Researcher: The target is a bacterial HicB family antitoxin from a type II toxin-antitoxin system, possibly just one domain of it.

Its sequence is: MNTMTINNHKALITFDSELGLFRGEFIGLNGGADFYADSVDGLNEQGALSLQAFLDVCQEQGISPYQSYSGKFVTRLPKELHQKIAETATAKGISLNQWINETLSREVGFA

The starting minibinder, 73 residues long, is: MITRTFIVDLDGRILSDDPAAYTDDTALVIARFDDDGRVVSPVPLSIDPDGRIRAIARGNADDPEFRLRRIPR

This is the structural model for those sequences.
């Protein structure tokens, strides 16, 4: 996975073979800010322009520019996996929710 | 410099500064104005299927003459 940081915002970079250009898209926005260029300097320039345009329109329209997360979600697991993680949490003396939080935190480097 | 949002037709001609005028045949564009009131460096906007705003910068869309190429007659 290729990423860049532009103006303190993280963007995912891919190659678009039909256009012969690199494509960037910022992550975590309440919408999108995409950009195209054929060089790293171009990606930084076009990414900054796209991001600023998105932020400006959000400000003008009274829209929150960043995606909001409640901290709650629903997932579907194989029954055997569900049983195994529940038993693991019990063996550690913590709730399944707590075990999931600790495990996911380690996986993404959250603290 | 002043940044304003416009509804444009598919050729880049400014139709309105009211977002309610947006249709499938138009786009939403951010245009910046210099101190002489000239439009510089508009970045095209679109509406995603989920209704969210998306900005797309492709170099030529940031050309200071973008609107001049797109304002026929």
């Amino acid at each position: 996975m290729n990423t860049m940081t532009i103006n303190n915002h993280k963007a995912l970079i891919t190659f678009d073979s039909e256009l012969g250009l690199f494509r960037g898209e910022f992550i975590g926005l309440n919408g999108g800010a995409d950009f195209y260029a054929d060089s790293v300097d171009g990606l930084n320039e076009q990414g900054a322009l796209s991001l600023q345009a998105f932020l400006d329109v959000c400000q003008e329209q009274g829209i929150s520019p960043y995606q909001s997360y409640s901290g709650k979600f629903v997932t579907r697991l194989p029954k055997e996996l569900h049983q195994k993680i529940a038993e693991t949490a019990t063996a550690k003396g913590i709730s399944l929710n707590q075990w999931i939080n600790e495990t996911l935190s380690r996986e993404v480097g959250f603290a | 410099m002043i940044t304003r949002t416009f509804i444009v037709d598919l050729d880049g001609r400014i139709l309105s500064d009211d977002p309610a005028a947006y249709t499938d045949d138009t786009a939403l564009v951010i245009a910046r104005f210099d101190d002489d009131g000239r439009v510089v460096s508009p970045v095209p906007l679109s509406i995603d299927p989920d209704g969210r705003i998306r900005a797309i910068a492709r170099g030529n869309a940031d050309d200071p003459e973008f609107r001049l190429r797109r304002i026929p007659r």

What is the site like?

Modeller: It includes a target strand, G32 to A37, a helical stretch, G42 to Q61, and neighboring strand and loop residues. All structures, and every rise or fall in binding, are computed predictions that no measurement has confirmed. Each mutant is compared with the reference, the best design so far. Initially that is the starting design, which has no reliable placement on the target, so its residues have no assignable contacts.

Researcher: What does A55P do in the binder's fourth strand?

Modeller: It ranks lower, and placement stays uncertain. Proline lacks the amide hydrogen used in strand pairing, which may count against it.

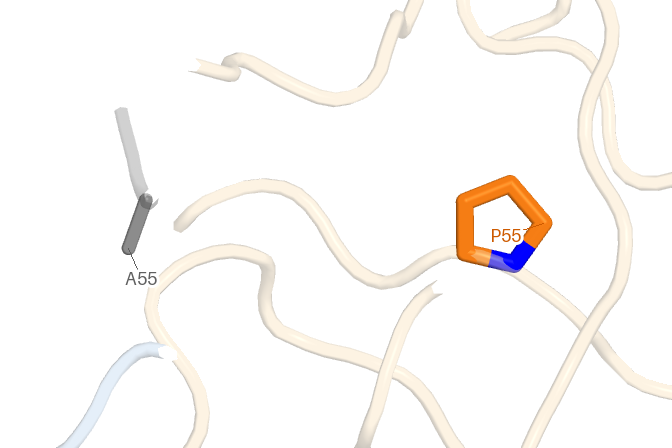
A55P with the old binder overlaid on the new pose; close-ups show old side chains in gray, new ones in orange and any target residues in blue. In every panel, a dashed line is a polar contact in that particular model; the discussion ignores those that don't recur across predictions.

Researcher: And A57H+R58I+D62I, in that strand and the following loop?

Modeller: The calculation disfavors it. Without a dependable pose, contacts cannot say why.

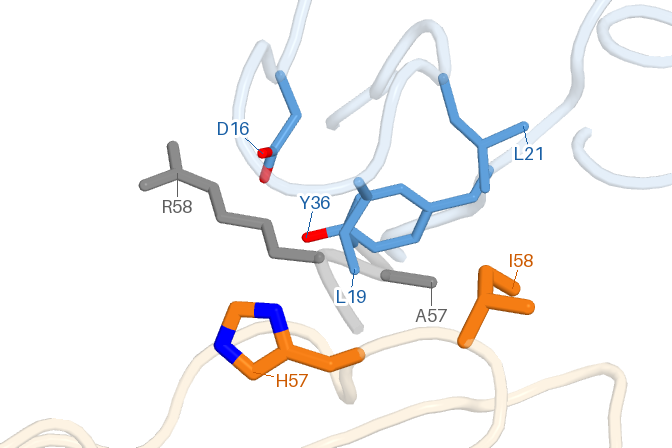
A57H and R58I with target D16, L19, L21 and Y36, the old binder overlaid on the new pose.

Researcher: What about P44A+I53F+G59I, in the third strand, fourth strand and a loop?

Modeller: This mutant ranks lower and has no settled position. No single substitution can be blamed.

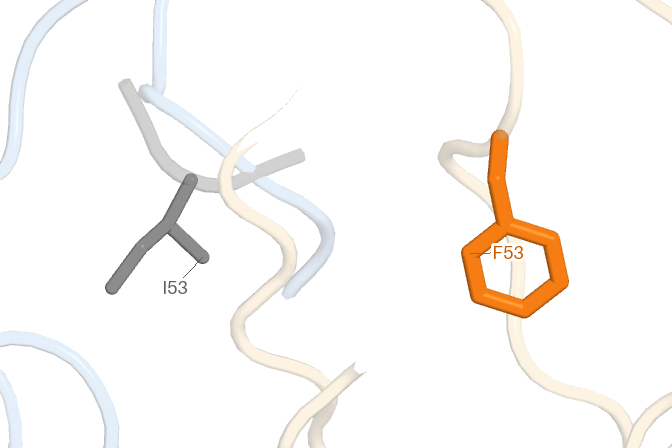
I53F, with the old binder superimposed on the new pose.

Researcher: A57W+D62L adds hydrophobic bulk to the fourth strand and a loop. How does it fare?

Modeller: It is disfavored, and the added bulk brings no trustworthy interface.

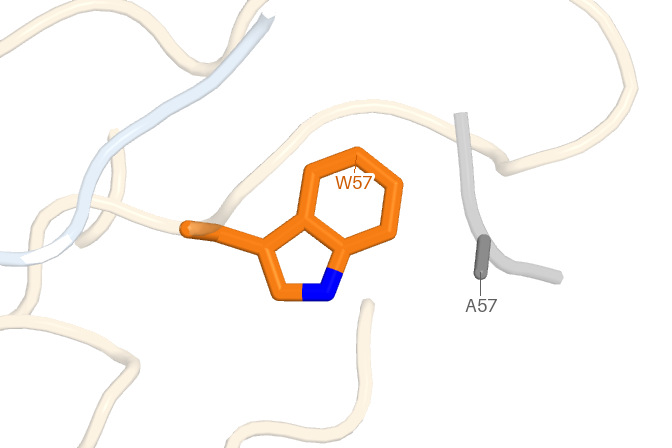
A57W, with the old binder laid over the new pose.

Researcher: And R52Q+A55L, both in the fourth strand?

Modeller: The pair ranks below the reference. Docking remains unresolved, as does the cause.

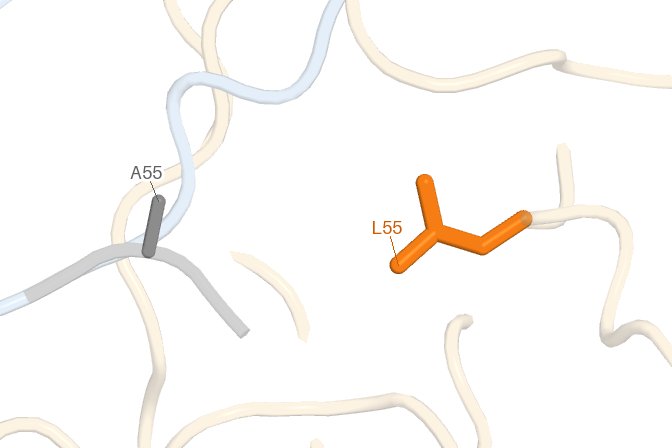
A55L, with the old binder aligned to the new pose.

Researcher: What of I2T+T23P+P44A, two loop substitutions and one in the third strand?

Modeller: It also ranks lower, with no reliable contacts to interpret.

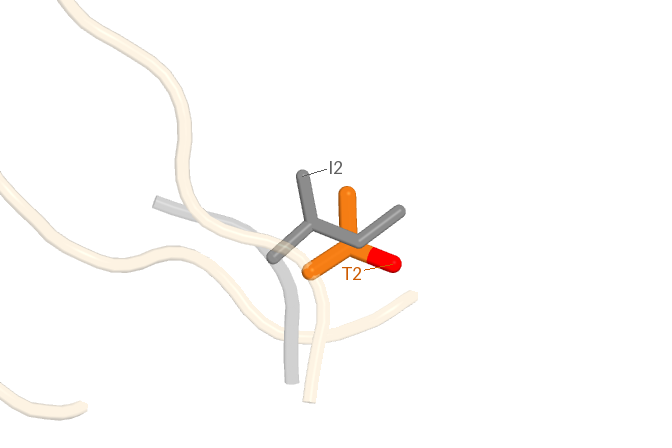
I2T, with the old binder overlaid on the new pose.

Researcher: A57G only removes a methyl group from the fourth strand. Does that register?

Modeller: The calculation disfavors it, and the pose stays uncertain. Glycine may loosen the strand, though that would not explain the mutants with larger residues here.

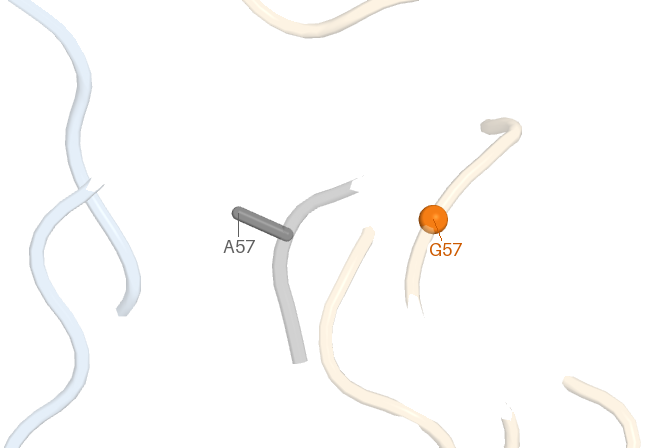
A57G, with the old binder superimposed on the new pose.

Researcher: How about L45F+I56V, resizing hydrophobic residues in the third and fourth strands?

Modeller: It ranks lower, and no credible interface emerges to explain why.

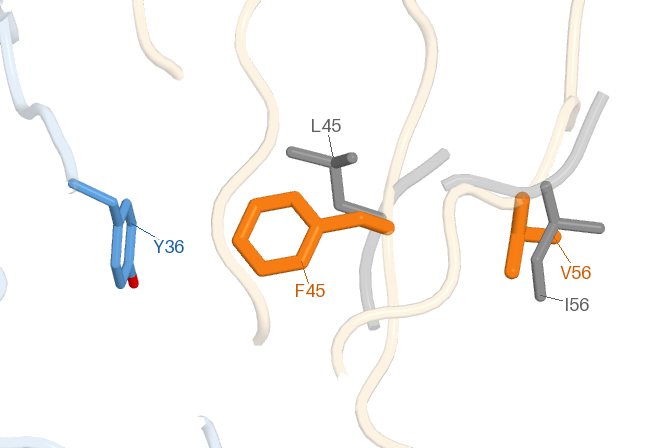
I56V and L45F with target Y36, the old binder laid over the new pose.

Researcher: And L28V+R54M, in the second and fourth strands?

Modeller: It is disfavored and cannot be placed reliably. The starting design remains the reference.

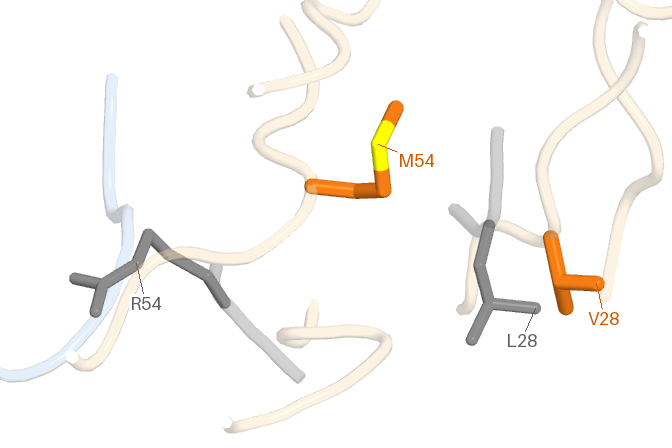
R54M and L28V, with the old binder aligned to the new pose.

Researcher: What does I53F do alone, replacing a fourth-strand isoleucine that has no assignable partners?

Modeller: It ranks higher and becomes the reference, now with a well-defined pose. The backbone of binder F53 hydrogen bonds to that of target G32, and the residue rests against target F54, V57, Q61 and I63. The aromatic ring probably covers this largely hydrophobic patch better than isoleucine, anchoring the strand. Since P44A+I53F+G59I ranks below the start, one or both companions there apparently cancel the benefit.

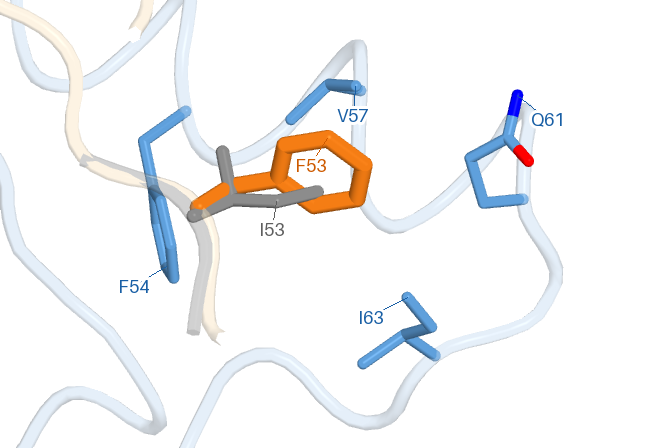
I53F with target F54, V57, Q61 and I63.

Researcher: On that reference, what about L45V+R58P?

Modeller: Binder L45, in the third strand, touches target V57. Binder R58, in the fourth, lies against target Y36 and hydrogen bonds through its backbone to target Q46. The mutant ranks lower and loses its defined pose. Proline may distort the strand, or the shorter valine may fall short of the target helix.

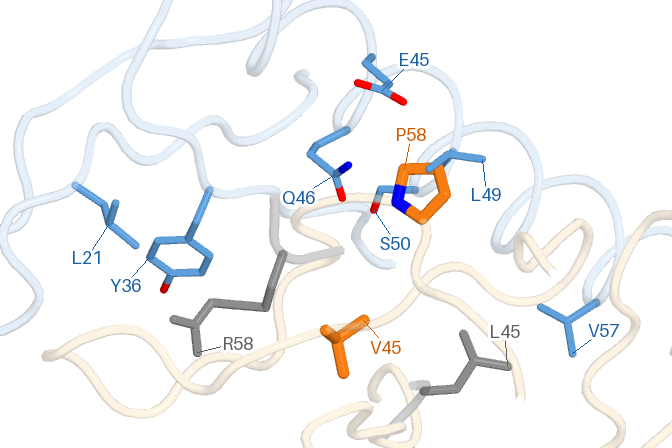
R58P and L45V laid onto the reference pose, with target L21, Y36, E45, Q46, L49, S50 and V57.

Researcher: And T5S+G59Q+F66A?

Modeller: In the binder, first-strand T5 hydrogen bonds to target E60, loop residue G59 just grazes target Y36 and Q46, and helical F66 has no lasting target contact. The calculation favors this mutant, so all three substitutions carry forward. S5 keeps the bond and A66 still has no steady partner. Q59 pairs its backbone with that of target Y36, contacts target A37 and Q46, and hydrogen bonds to both backbone and side chain of target D38. Glutamine plausibly secures the end of the paired strands, though its effect is not isolated.

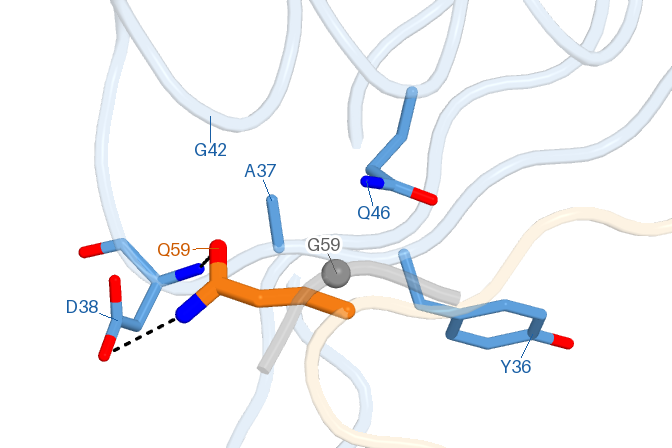
G59Q with target Y36, A37, D38, G42 and Q46.

Researcher: What happens with L45Q+F53V+R54L?

Modeller: Binder L45 touches target V57, and F53 occupies the hydrophobic patch. Next to it, binder R54 contacts target G32 and forms a salt bridge with target D34, although it sits near the positive target R23. The mutant ranks lower. It adopts a different pose in which none of the new residues holds a steady contact. Losing hydrophobic coverage and a charge pair together is a likely cause.

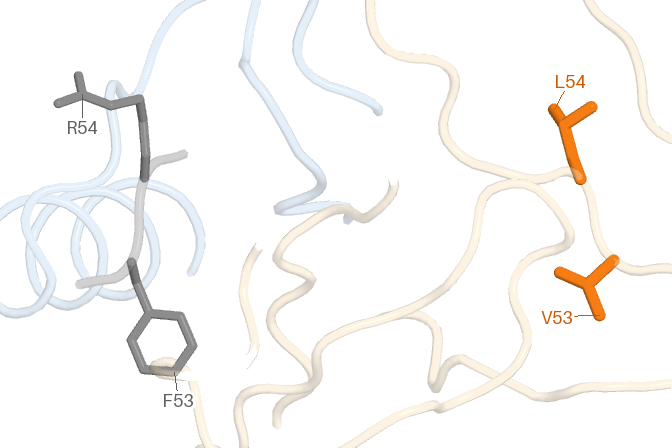
F53V and R54L, with the old binder overlaid on the new pose.

Researcher: And P42A+I71L, in the third strand and a loop near the binder's end?

Modeller: Neither old residue consistently touches the target. The mutant ranks higher and becomes the reference. The new residues make no steady contact either, but binder I30 gains one with target A53. A subtle adjustment of the fold is possible; direct contacts at the substituted positions do not explain the result.

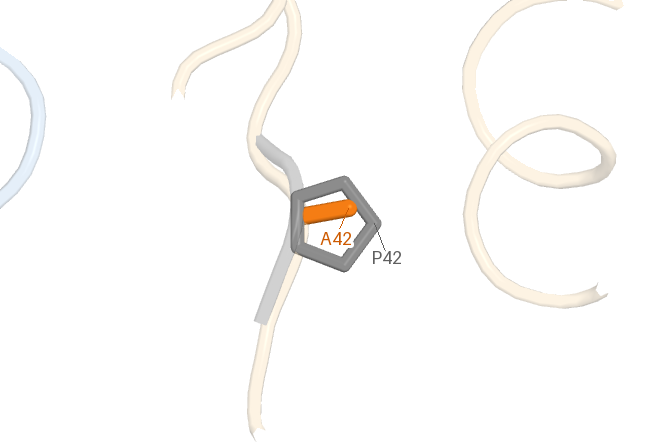
P42A in close-up.

Researcher: How does R54L+A57Y compare?

Modeller: Binder R54 supplies the salt bridge to target D34. Binder A57 pairs its backbone with target D34 and Y36 while nestling against target Q46 and S50. This mutant ranks far lower, with no dependable pose. Tyrosine is probably too large for the space beside the target helix, and leucine cannot replace the charge, but the two effects cannot be separated.

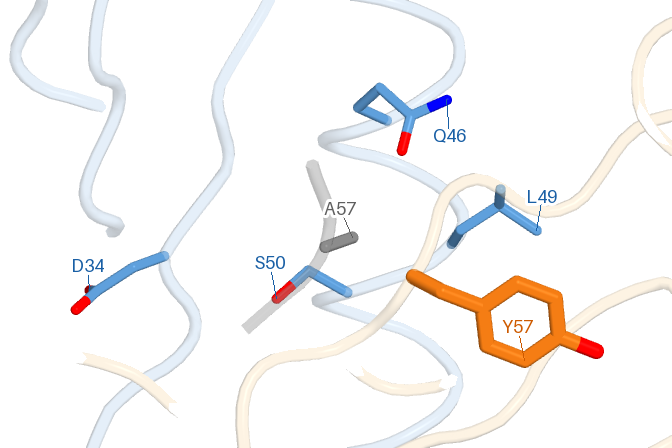
A57Y laid onto the reference pose, with target D34, Q46, L49 and S50.

Researcher: What about R32M+F53D?

Modeller: Binder R32, in the second strand, touches target Q52 and forms a salt bridge with target D56, while binder F53 covers the patch around target F54 and V57. The calculation strongly disfavors the mutant, and its placement becomes uncertain. Burying aspartate among hydrophobic groups should be costly, and methionine gives up the salt bridge. Either or both could be responsible.

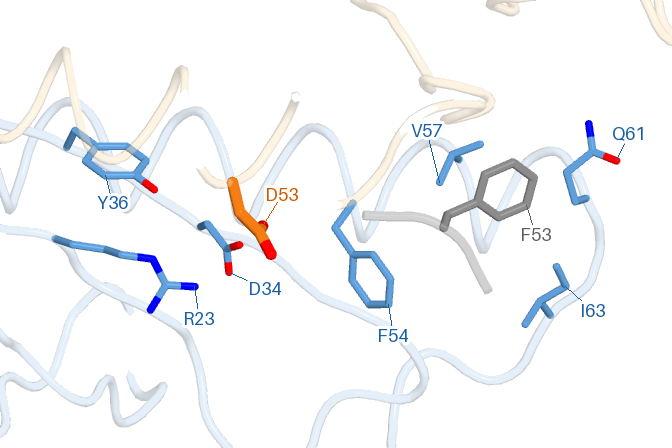
F53D laid onto the reference pose, with target R23, D34, Y36, F54, V57, Q61 and I63.

Researcher: And D17A+I30M?

Modeller: Binder D17, in a loop, has no steady partner, while second-strand I30 touches target A53 and V57. The mutant ranks higher and is kept. A17 now meets target E60 and Q61, and M30 reaches target D56 as well as A53 and V57. Some contacts lapse: binder L45 with target V57, binder F53 with target I63, and the hydrogen bond from the binder's A55 backbone to target S50. Removing a negative charge near target E60 may let the loop approach, and flexible methionine may fit the helix better, but neither is isolated.

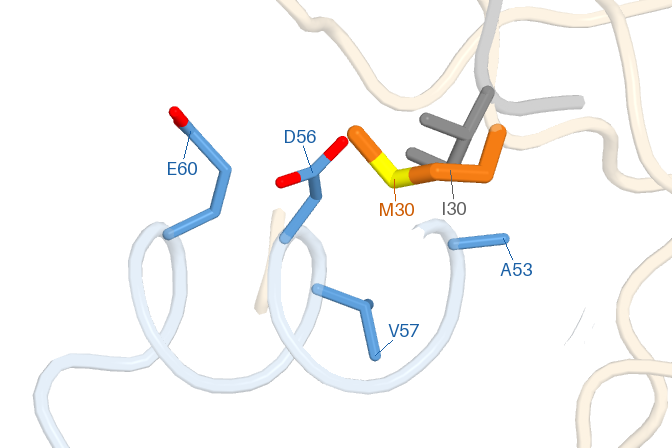
I30M with target A53, D56, V57 and E60.

Researcher: Which design is best overall?

Modeller: The one carrying T5S+D17A+I30M+P42A+I53F+G59Q+F66A+I71L, which ranks far higher than the start and has a confidently predicted interface.

Its sequence is: MITRSFIVDLDGRILSADPAAYTDDTALVMARFDDDGRVVSAVPLSIDPDGRFRAIARQNADDPEARLRRLPR

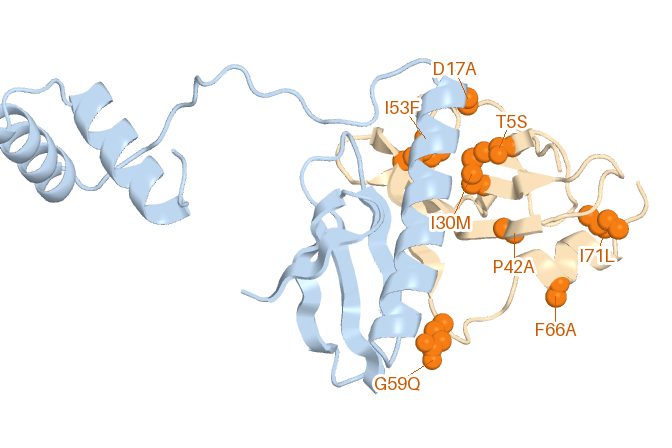
The final complex, with the target pale blue, the binder pale orange and side chains that differ from the start as orange spheres.

Researcher: So what does this target want from a binder?

Modeller: The predictions favor a strand that pairs with the target's own, using the backbones of binder F53, A55, A57 and Q59 against target G32, D34 and Y36. On the side facing the target helix, they favor an aromatic ring at binder position 53, the only gain traced to a single substitution, small side chains at 55 and 57, and a polar one at 59 that can reach target D38. On the other side, binder R54 pairs with target D34, while binder I56 and R58 lie against target Y36.

Along the helix, the favored design covers target L49, A53 and V57 with hydrophobic binder residues I7, M30 and V43. Binder R32 offers target D56 a positive charge, binder S5 now hydrogen bonds to that same aspartate, and the binder's small, uncharged A17 sits by target E60.

The predictions argue against proline in the pairing strand, bulk at binder positions 55 or 57, glycine at 57, a smaller or charged residue at 53, and losing the arginines at 32 and 54. Most of those warnings come from combined substitutions, some without a reliable pose, so they remain inferences.